# Reading an antibody interface on a LexA-type domain, substitution by substitution

The surface covered by this antibody Fv runs along a helix of the target and onto the neighbouring strand, with nonpolar patches lying between charged and polar side chains. The target is a LexA repressor DNA-binding domain-containing protein from the FCB group of bacteria.

Target sequence: MATTLSEDEKTILRYMIDLEDRGSEWPPARRIVTGTAIGSLRVEALLSTLALRGFVAAHPNLDEDPRYSVTSSGRQTLFKGGS

Starting design: VH: QVQLVQSGAEVKKPGSSVKVSCKASGGFSRINLIGWVRQAPGQGLEWVGSVVPLYGITNYARKFQGRVTITADKSSNIAYMELTSLRFEDTAVYYCARQDVSFVKTKSDVQRIITEVWGQGTTVTVSS VL: QSALTQPPSASGSPGQSVTISCTGTYNDIGGGNSVSWYQQHAGKVPKLMIFEVSRRQSGVPDRFSGSKSGNTASLTVSGLQAEDEADYYCSSFNQLDLTYVFGGGTKLTVL

Structure prediction before any mutation:
Amino acid sequence: MATTLSEDEKTILRYMIDLEDRGSEWPPARRIVTGTAIGSLRVEALLSTLALRGFVAAHPNLDEDPRYSVTSSGRQTLFKGGS
Amino acid sequence: QVQLVQSGAEVKKPGSSVKVSCKASGGFSRINLIGWVRQAPGQGLEWVGSVVPLYGITNYARKFQGRVTITADKSSNIAYMELTSLRFEDTAVYYCARQDVSFVKTKSDVQRIITEVWGQGTTVTVSS
Amino acid sequence: QSALTQPPSASGSPGQSVTISCTGTYNDIGGGNSVSWYQQHAGKVPKLMIFEVSRRQSGVPDRFSGSKSGNTASLTVSGLQAEDEADYYCSSFNQLDLTYVFGGGTKLTVL
Repeated sequence: MATTLSEDEKTILRYMIDLEDRGSEWPPARRIVTGTAIGSLRVEALLSTLALRGFVAAHPNLDEDPRYSVTSSGRQTLFKGGS
Repeated sequence: QVQLVQSGAEVKKPGSSVKVSCKASGGFSRINLIGWVRQAPGQGLEWVGSVVPLYGITNYARKFQGRVTITADKSSNIAYMELTSLRFEDTAVYYCARQDVSFVKTKSDVQRIITEVWGQGTTVTVSS
Repeated sequence: QSALTQPPSASGSPGQSVTISCTGTYNDIGGGNSVSWYQQHAGKVPKLMIFEVSRRQSGVPDRFSGSKSGNTASLTVSGLQAEDEADYYCSSFNQLDLTYVFGGGTKLTVL
């Protein structure tokens, strides 16, 4: 379980964790784009690969884009590699 | 009920290239992976590479780096694997496999669900 | 990429249990890589049976189970039936780079 997260991946995970720890609703990709100032296409691609890697979960929304949360594995990989 | 249908058998000469297609019956999703796996006659399974179709993100086995290109066309729902500089040992059945990842909330957990479907295989024979 | 080591064959009588091993490195098995097991009947395409070490794919009987200890993953087939005769492959998924590696395969014979 290496910690070779890119700086953008770390920024995304930290932002999502901060929201969750404050009790906020799980964000859609557009909220993460705004909150991290990372480009829309890159955020969507990274969320997809983070989900495939098991570090985020994607929650379907009937009429909207999915909402994303950080898995326990995702939290672990971020803190193990240093914040 | 996603199905993967691959292109037909190919006979190729050494040094040439082959491009195998894999058509999915449904559209590509945000969280899916199309992988390519080959099996030489009488041999085991060997991973070649994969693509995240909506974003074009590819990963290749080190053995094939430099000779393989995997792509996906979102509008046609077709993934492709092209292998160049063919050798006799590239003779194999080439499979595409689609993995879809989804998540379901149970009582206190988020559980990862994986659905995986394989194409019928494409026989590539490299012969002089 | 390192190969995963499986015994080339295994056998058992109907009703018995058979365990197939899959040994790799720490980076392949022992760490946190997702280990899967595939079944392939002669002339057929492979079928995913177990993923994430121990989770059964939908429709797979619960007599198929997976586990790991150290750098070795195991597939156990209990209550062995004639239709279980097939080739079995382990695979490891590296979460770092989204890459896979397969074991060499085990031919399971039901006596």

All structures and outcomes here come from computer prediction, and none has been measured. Binder residues carry H: for the heavy chain or L: for the light, numbered sequentially along each chain; residues without a prefix belong to the target. Each variant is built on and compared with the reference, the best design so far.

## H:V110F

H:Val110, in CDR-H3, rests against His59 on the target's strand. What does an aromatic ring do here?

Predicted binding is essentially unchanged, so the starting design remains the reference. The phenylalanine keeps His59 and reaches Trp26 and Ala57, but wider coverage alone brings no evident gain.

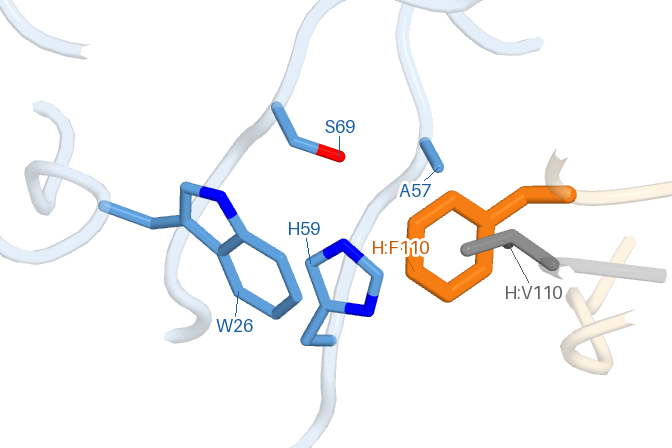
H:V110F beside Trp26, Ala57, His59 and Ser69, with the old side chain gray, the new one orange and target residues blue. Each close-up shows one of several predicted models, with close polar atoms joined by dashes; the text goes by what most predictions agree on, which may be fewer bonds.

## H:I31L, H:Y55F and H:V110F

H:Ile31 in CDR-H1 touches Ala51 and Leu52, H:Tyr55 in CDR-H2 lies along Leu41, Glu44, Ala45 and Ser48, and H:Val110 meets His59. What happens when all three change?

The predicted effect is strongly positive, and this variant becomes the reference. H:Leu31 shifts to Ala58, H:Phe55 keeps the tyrosine's partners, and H:Phe110 again spans Trp26, Ala57 and His59. Since H:V110F alone was neutral, the gain seems to need at least one other substitution, perhaps through a closer nonpolar fit.

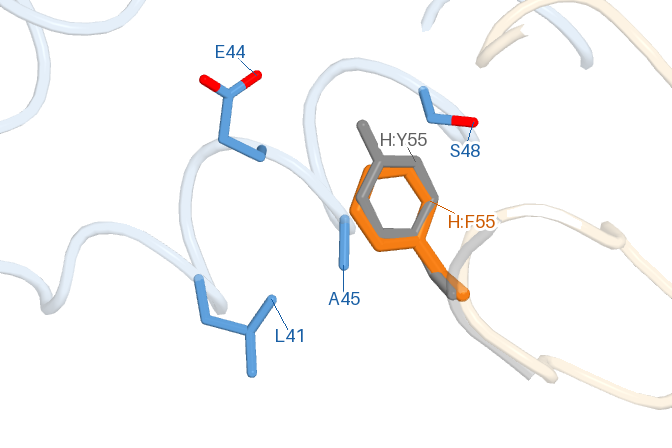
H:Y55F with Leu41, Glu44, Ala45 and Ser48.

## H:R30K, H:F110P and L:F93L

H:Arg30 forms a salt bridge with Glu44, touches Pro66 and hydrogen-bonds to Ser48 through its backbone. H:Phe110 covers Trp26, Ala57 and His59, while L:Phe93 only grazes Leu52 and Arg53. Can smaller residues stand in?

This variant is predicted to bind worse. Lysine preserves the salt bridge and backbone bond but loses Pro66, proline misses Trp26, and L:Leu93 finds no lasting partner. Thinner packing may be responsible, though the substitutions cannot be separated.

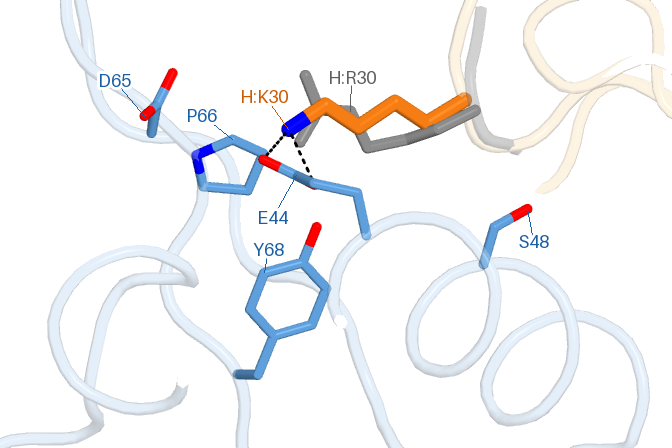
H:R30K with Glu44, Ser48, Asp65, Pro66 and Tyr68.

## H:L31V and H:F110W

H:Leu31 touches Ala58, and H:Phe110 sits against Trp26, Ala57 and His59. How does shrinking one and enlarging the other play out?

The pair is expected to reduce affinity sharply. Tryptophan retains the ring's partners and adds a hydrogen bond to Ser69, whereas valine only brushes Ala51, Leu52 and Ala58. The shorter H:Val31 is a plausible cause, but the bulkier ring may also disturb the fit.

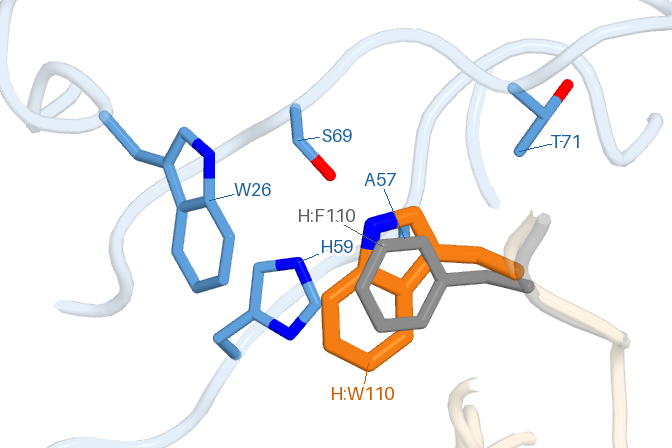
H:F110W with Trp26, Ala57, His59, Ser69 and Thr71.

## H:D109P, H:R112Y and L:L98F

H:Asp109 hydrogen-bonds to Ser72, and H:Arg112 bonds to the backbone of Leu52 while touching Gly54. L:Leu98, in CDR-L3, nestles against Thr49, Leu52 and Arg53. What if all three become rings?

By the model, the variant is far less likely to bind. No reliable binding arrangement emerges, so new contacts cannot be read. Removing the charged hydrogen-bonding groups from CDR-H3 could contribute, as could the added bulk.

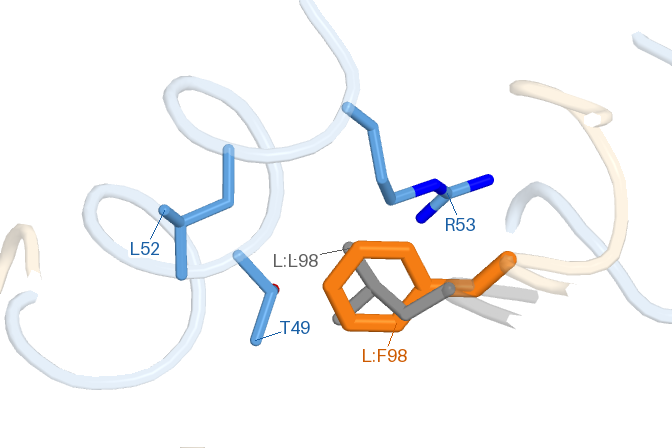
L:L98F with Thr49, Leu52 and Arg53.

## H:R30Y, H:F103S and L:F93L

H:Arg30 pairs with Glu44, and L:Phe93 skims Leu52 and Arg53. H:Phe103, in CDR-H3, covers Ala51, Val56, Ala57 and Ala58. How does the interface respond to tyrosine, leucine and serine in their places?

The predicted effect is strongly negative. The salt bridge disappears, L:Leu93 stays peripheral, and H:Asp109 releases Ser72. H:Ser103 hydrogen-bonds to His59 and the backbone of Ala58, but these bonds apparently cannot offset the lost packing and polar contacts.

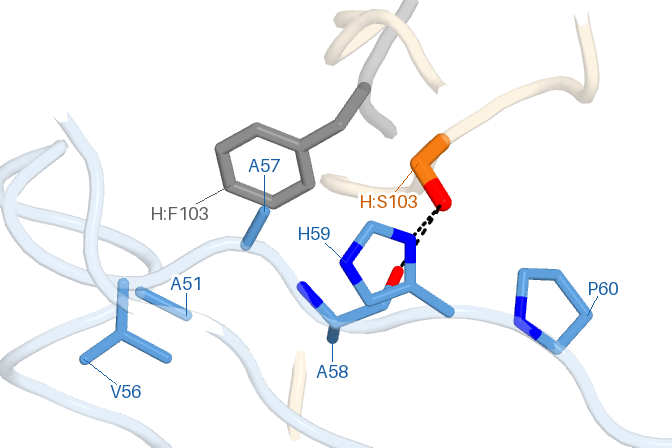
H:F103S with Ala51, Val56, Ala57, Ala58, His59 and Pro60.

## H:L31G

H:Leu31 has only Ala58 as a steady partner. What follows from removing its side chain?

This substitution alone is predicted to be severely damaging. Glycine makes just a glancing contact with Leu52, and light-chain contacts with Met1 and Ala2 also vanish. The leucine probably fills space between helix and strand, and may steady CDR-H1, which glycine would leave more flexible.

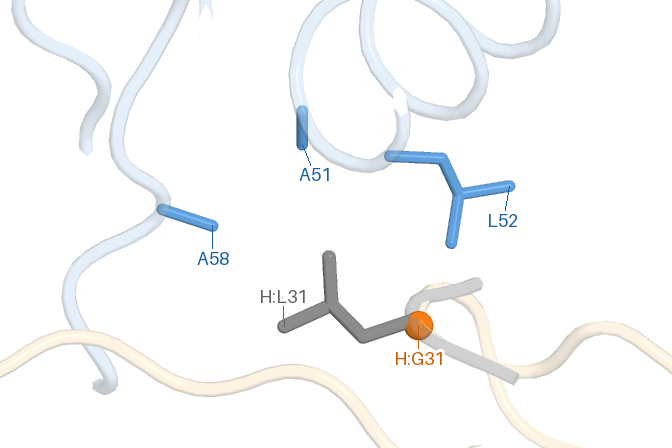
H:L31G with Ala51, Leu52 and Ala58.

## H:S108G and L:L96F

H:Ser108 has no persistent contact with the target, while L:Leu96 in CDR-L3 touches Ala2, Thr3 and Phe55. What do a glycine and a phenylalanine bring?

Together they are expected to enhance affinity, and both enter the reference. L:Phe96 lies against Phe55 and bonds to Thr3 through its backbone, while L:Gln95 gains a hydrogen bond to Ser73. Aromatic packing is a reasonable explanation, although H:Gly108, still out of contact, might help by relaxing its loop.

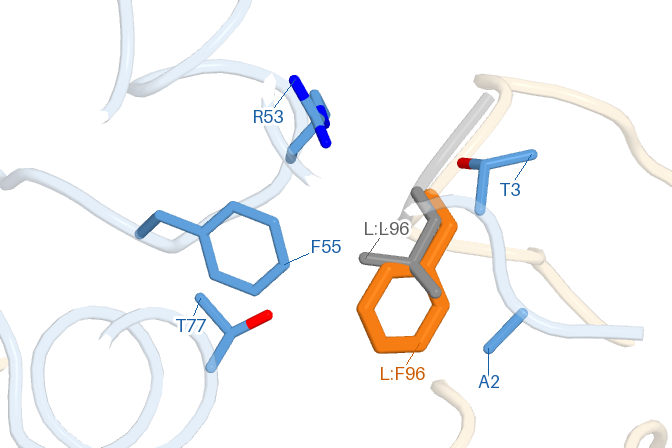
L:L96F with Ala2, Thr3, Arg53, Phe55 and Thr77.

## H:N32K

H:Asn32 makes only faint contact with Leu52. Does a long, positively charged side chain matter at this spot?

Binding is predicted to be much worse. The lysine has no stable target partner, and the contacts do not explain the drop. One possibility is that asparagine supports the shape of CDR-H1.

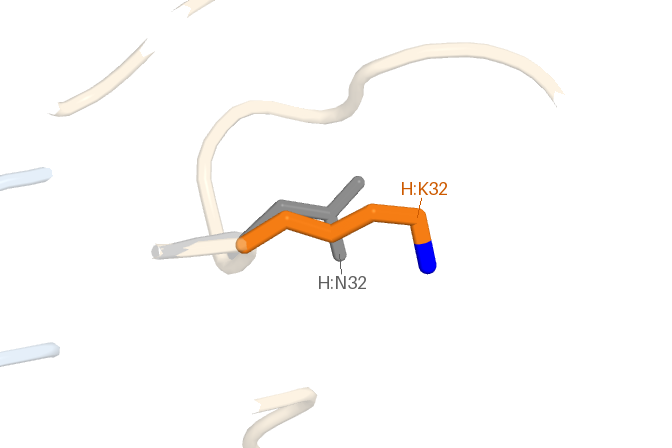
H:N32K, with no target residue near enough to be drawn.

## L:L98M

L:Leu98 sits against Thr49, Leu52 and Arg53 on the helix. How does unbranched methionine compare?

The substitution is predicted to be advantageous and is carried into the reference. Methionine touches the same residues, so the contacts alone give no reason. Its flexible nonpolar chain may simply settle more closely onto this surface.

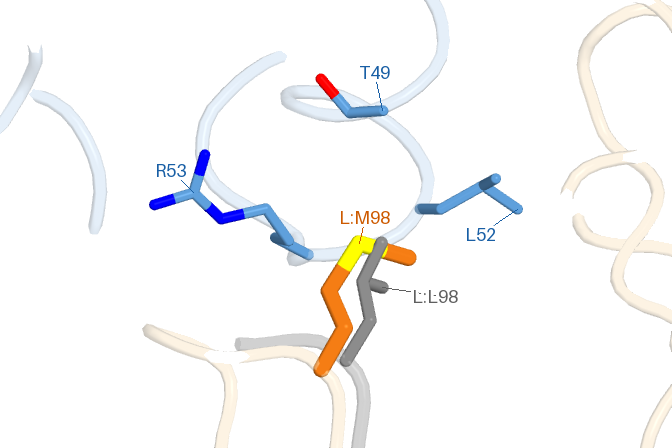
L:L98M with Thr49, Leu52 and Arg53.

## H:L31F, H:D109A and H:R112D

H:Leu31 meets Ala58, H:Asp109 bonds to Ser72, and H:Arg112 bonds to the Leu52 backbone. What comes of a larger nonpolar residue, a removed charge and a reversed charge?

A large loss of affinity is expected. H:Phe31 spreads over Ser48, Ala51, Ala58 and Tyr68, but both new CDR-H3 residues disengage. Aspartate cannot donate a hydrogen bond to a backbone carbonyl as arginine can. The lost bonds probably matter, leaving the ring's own effect unknown.

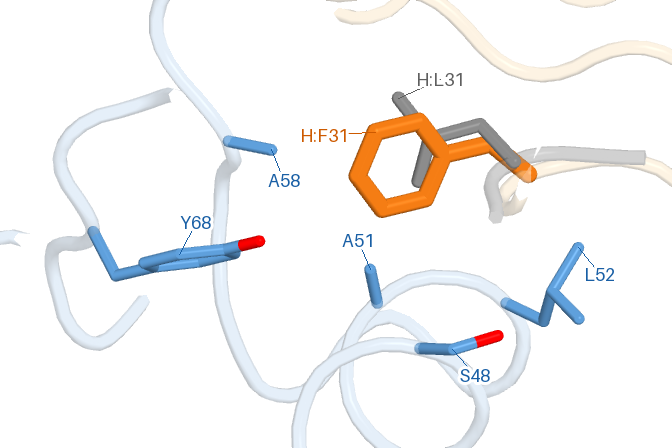
H:L31F with Ser48, Ala51, Leu52, Ala58 and Tyr68.

## H:F55L and H:D109E

H:Phe55 lies across Glu44, Ala45 and Ser48, and H:Asp109 engages both the side chain and backbone of Ser72. Are chemically similar replacements interchangeable with them?

The model makes this variant much less likely to bind. Leucine retains only Ala45, glutamate lets go of Ser72, and H:Arg30 loses Ser48 and Pro66. Shape and length seem to count even when nonpolar character and charge are preserved, though either substitution could dominate.

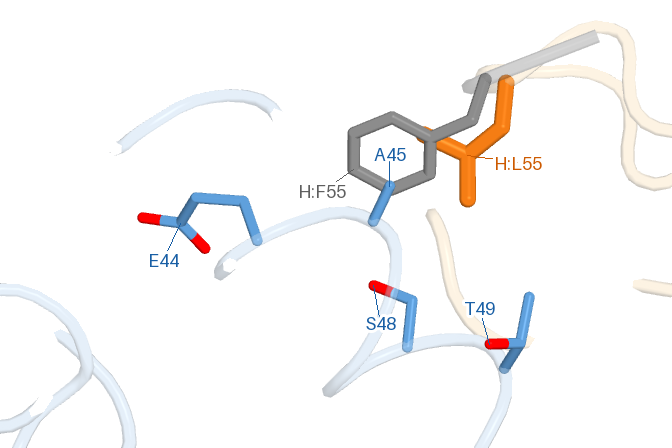
H:F55L with Glu44, Ala45, Ser48 and Thr49.

## H:R30F, H:I57K and H:F103I

H:Arg30 holds Glu44, H:Ile57 touches Thr49, and H:Phe103 covers Ala51 and the adjoining strand. What results from changing all three heavy-chain loops at once?

The combination is predicted to be highly damaging, and the model cannot place the binder with any certainty. Phenylalanine cannot form the salt bridge, lysine puts charge at a packing position, and isoleucine lacks a flat face. Any of these could contribute.

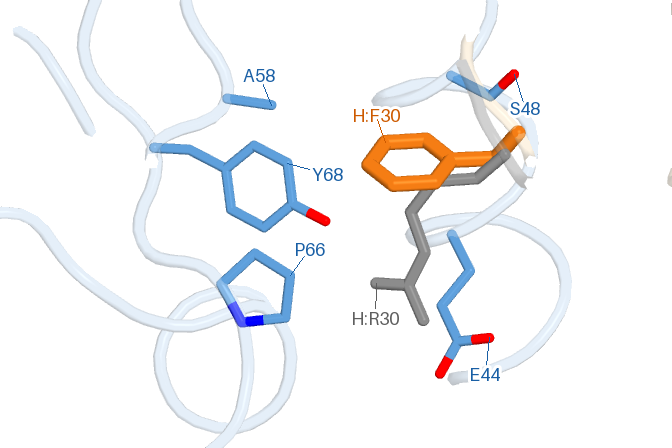
H:R30F with Glu44, Ser48, Ala58, Pro66 and Tyr68.

## L:F96L and L:M98Y

L:Phe96 touches Thr3 and Phe55, and L:Met98 touches Thr49, Leu52 and Arg53. What if the aromatic residue moves from one position to the other?

The variant is predicted to bind far worse. L:Leu96 merely grazes Ala2. L:Tyr98 hydrogen-bonds to Arg53 and the Thr4 backbone but leaves Thr49 and Leu52, while L:Gln95 loses its bonds to Arg53 and its contact with Phe55. The pair appears to unseat CDR-L3.

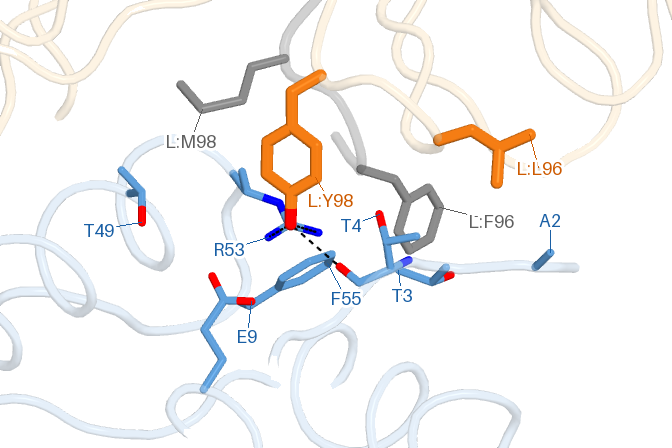
L:M98Y and L:F96L with Ala2, Thr3, Thr4, Glu9, Thr49, Arg53 and Phe55.

## H:F103L and L:F96Y

H:Phe103 covers Ala51, Val56, Ala57 and Ala58, while L:Phe96 meets Thr3 and Phe55. How do leucine and tyrosine fare in their places?

The predicted effect is negative. Tyrosine keeps its predecessor's partners and adds a backbone bond to Arg53. H:Leu103 gains Gly54 and a backbone bond to Asn61 but gives up Val56 and Ala58. Reduced coverage of the strand is the likelier cause, though it is not isolated.

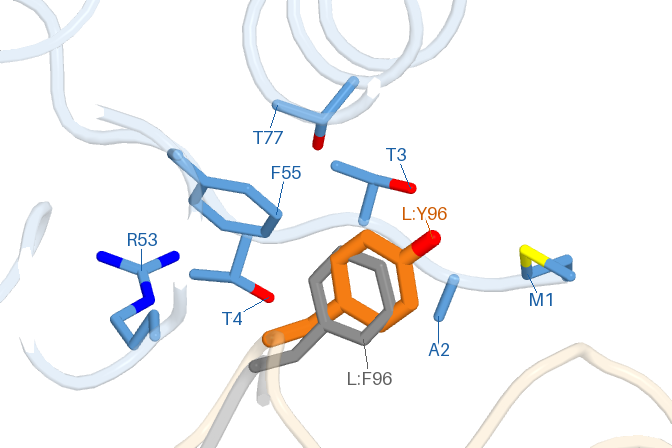
L:F96Y with Met1, Ala2, Thr3, Thr4, Arg53, Phe55 and Thr77.

## H:F110L

H:Phe110 spans Trp26, Ala57 and His59. Does leucine serve the same purpose?

This substitution is expected to reduce affinity. Leucine misses Trp26, H:Leu31 leaves Ala58, and H:Asp109 loses part of its hold on Ser72. The ring may help position its neighbours in this reference, even though adding it to the starting design made no evident difference.

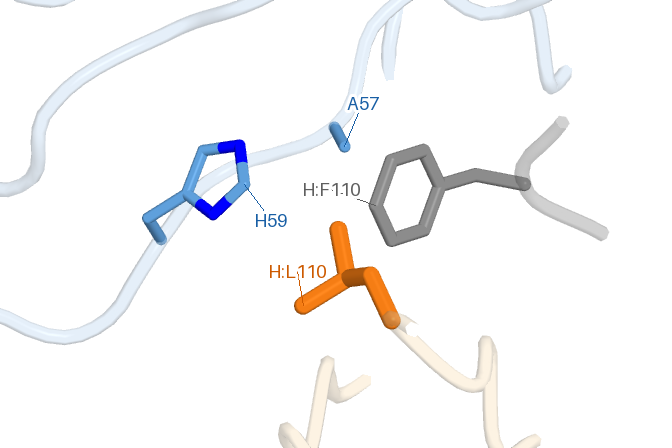
H:F110L with Ala57 and His59, the old binder laid onto the new pose.

## H:F55Y, H:F110V and L:F96L

H:Phe55 lies on the helix, H:Phe110 reaches Trp26, Ala57 and His59, and L:Phe96 touches Thr3 and Phe55. What happens when all three revert to their starting residues?

By the model, the variant is less likely to bind. H:Tyr55 and L:Leu96 keep the same packing partners, the latter adding a backbone bond to Arg53. H:Val110 touches only Ala57 and Thr71, and H:Leu31 loses Ala58. This fits a role for H:Phe110 without singling it out.

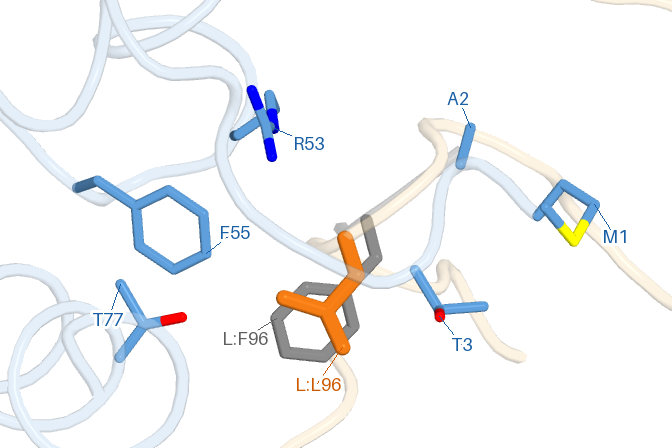
L:F96L with Met1, Ala2, Thr3, Arg53, Phe55 and Thr77.

## H:V101I, H:F103K and L:Q95M

H:Val101 touches Leu52, and H:Phe103 covers the patch around Ala57. L:Gln95 rests on Phe55 and hydrogen-bonds to Arg53 and Ser73. What do isoleucine, lysine and methionine do here?

The predicted effect is strongly negative. Isoleucine keeps Leu52, but lysine abandons the nonpolar patch for His59, and H:Asp109 loses Ser72. Methionine retains its own backbone bond to Arg53 while forfeiting glutamine's side-chain bonds. Both lysine and methionine seem mismatched to their sites.

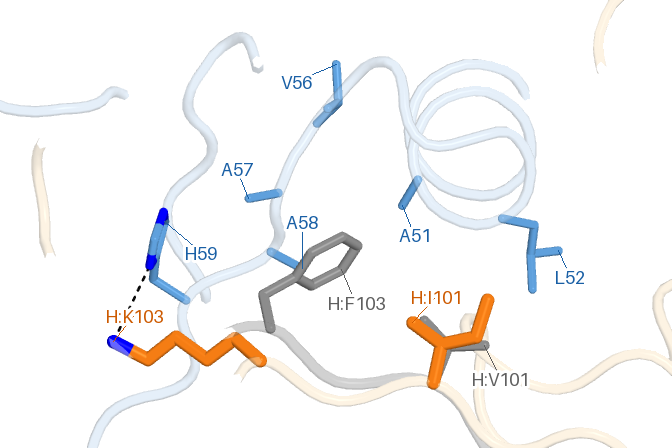
H:F103K and H:V101I with Ala51, Leu52, Val56, Ala57, Ala58 and His59.

## What the predictions favor for this target

The best design carries H:I31L, H:Y55F, H:S108G, H:V110F, L:L96F and L:L98M. It is predicted to bind far better than the starting design, with a confidently modelled interface.

Final design: VH: QVQLVQSGAEVKKPGSSVKVSCKASGGFSRLNLIGWVRQAPGQGLEWVGSVVPLFGITNYARKFQGRVTITADKSSNIAYMELTSLRFEDTAVYYCARQDVSFVKTKGDFQRIITEVWGQGTTVTVSS VL: QSALTQPPSASGSPGQSVTISCTGTYNDIGGGNSVSWYQQHAGKVPKLMIFEVSRRQSGVPDRFSGSKSGNTASLTVSGLQAEDEADYYCSSFNQFDMTYVFGGGTKLTVL

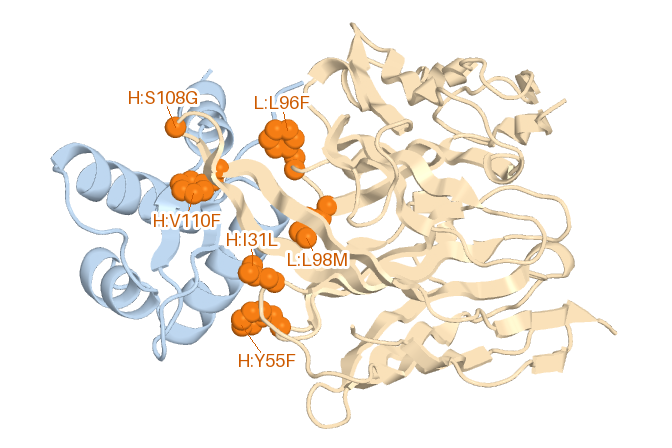
The whole final complex, with the target pale blue, the binder pale orange and side chains that differ from the start as orange spheres.

Along the helix, the predictions favor nonpolar side chains: H:Phe55 over Glu44, Ala45 and Ser48, with H:Val52, H:Ile57, H:Val101 and flexible L:Met98 around Thr49 and Leu52. On the strand they favor H:Leu31 at Ala58, H:Phe103 across Val56 to Ala58, and H:Phe110 between His59 and Trp26. L:Phe96 supplies a ring against Phe55.

Polar contacts frame this packing: H:Arg30 with Glu44, H:Asp109 with Ser72, H:Arg112 with the Leu52 backbone, and L:Gln95 with Arg53 and Ser73. Variants replacing these residues all fare worse in the model, though always with other substitutions present.

The clearest changes to avoid, each tested alone, are glycine at H:31, lysine at H:32 and leucine at H:110. The combined variants also argue against trading away the ring at H:103, and suggest that new hydrogen bonds do not reliably compensate for lost nonpolar fit.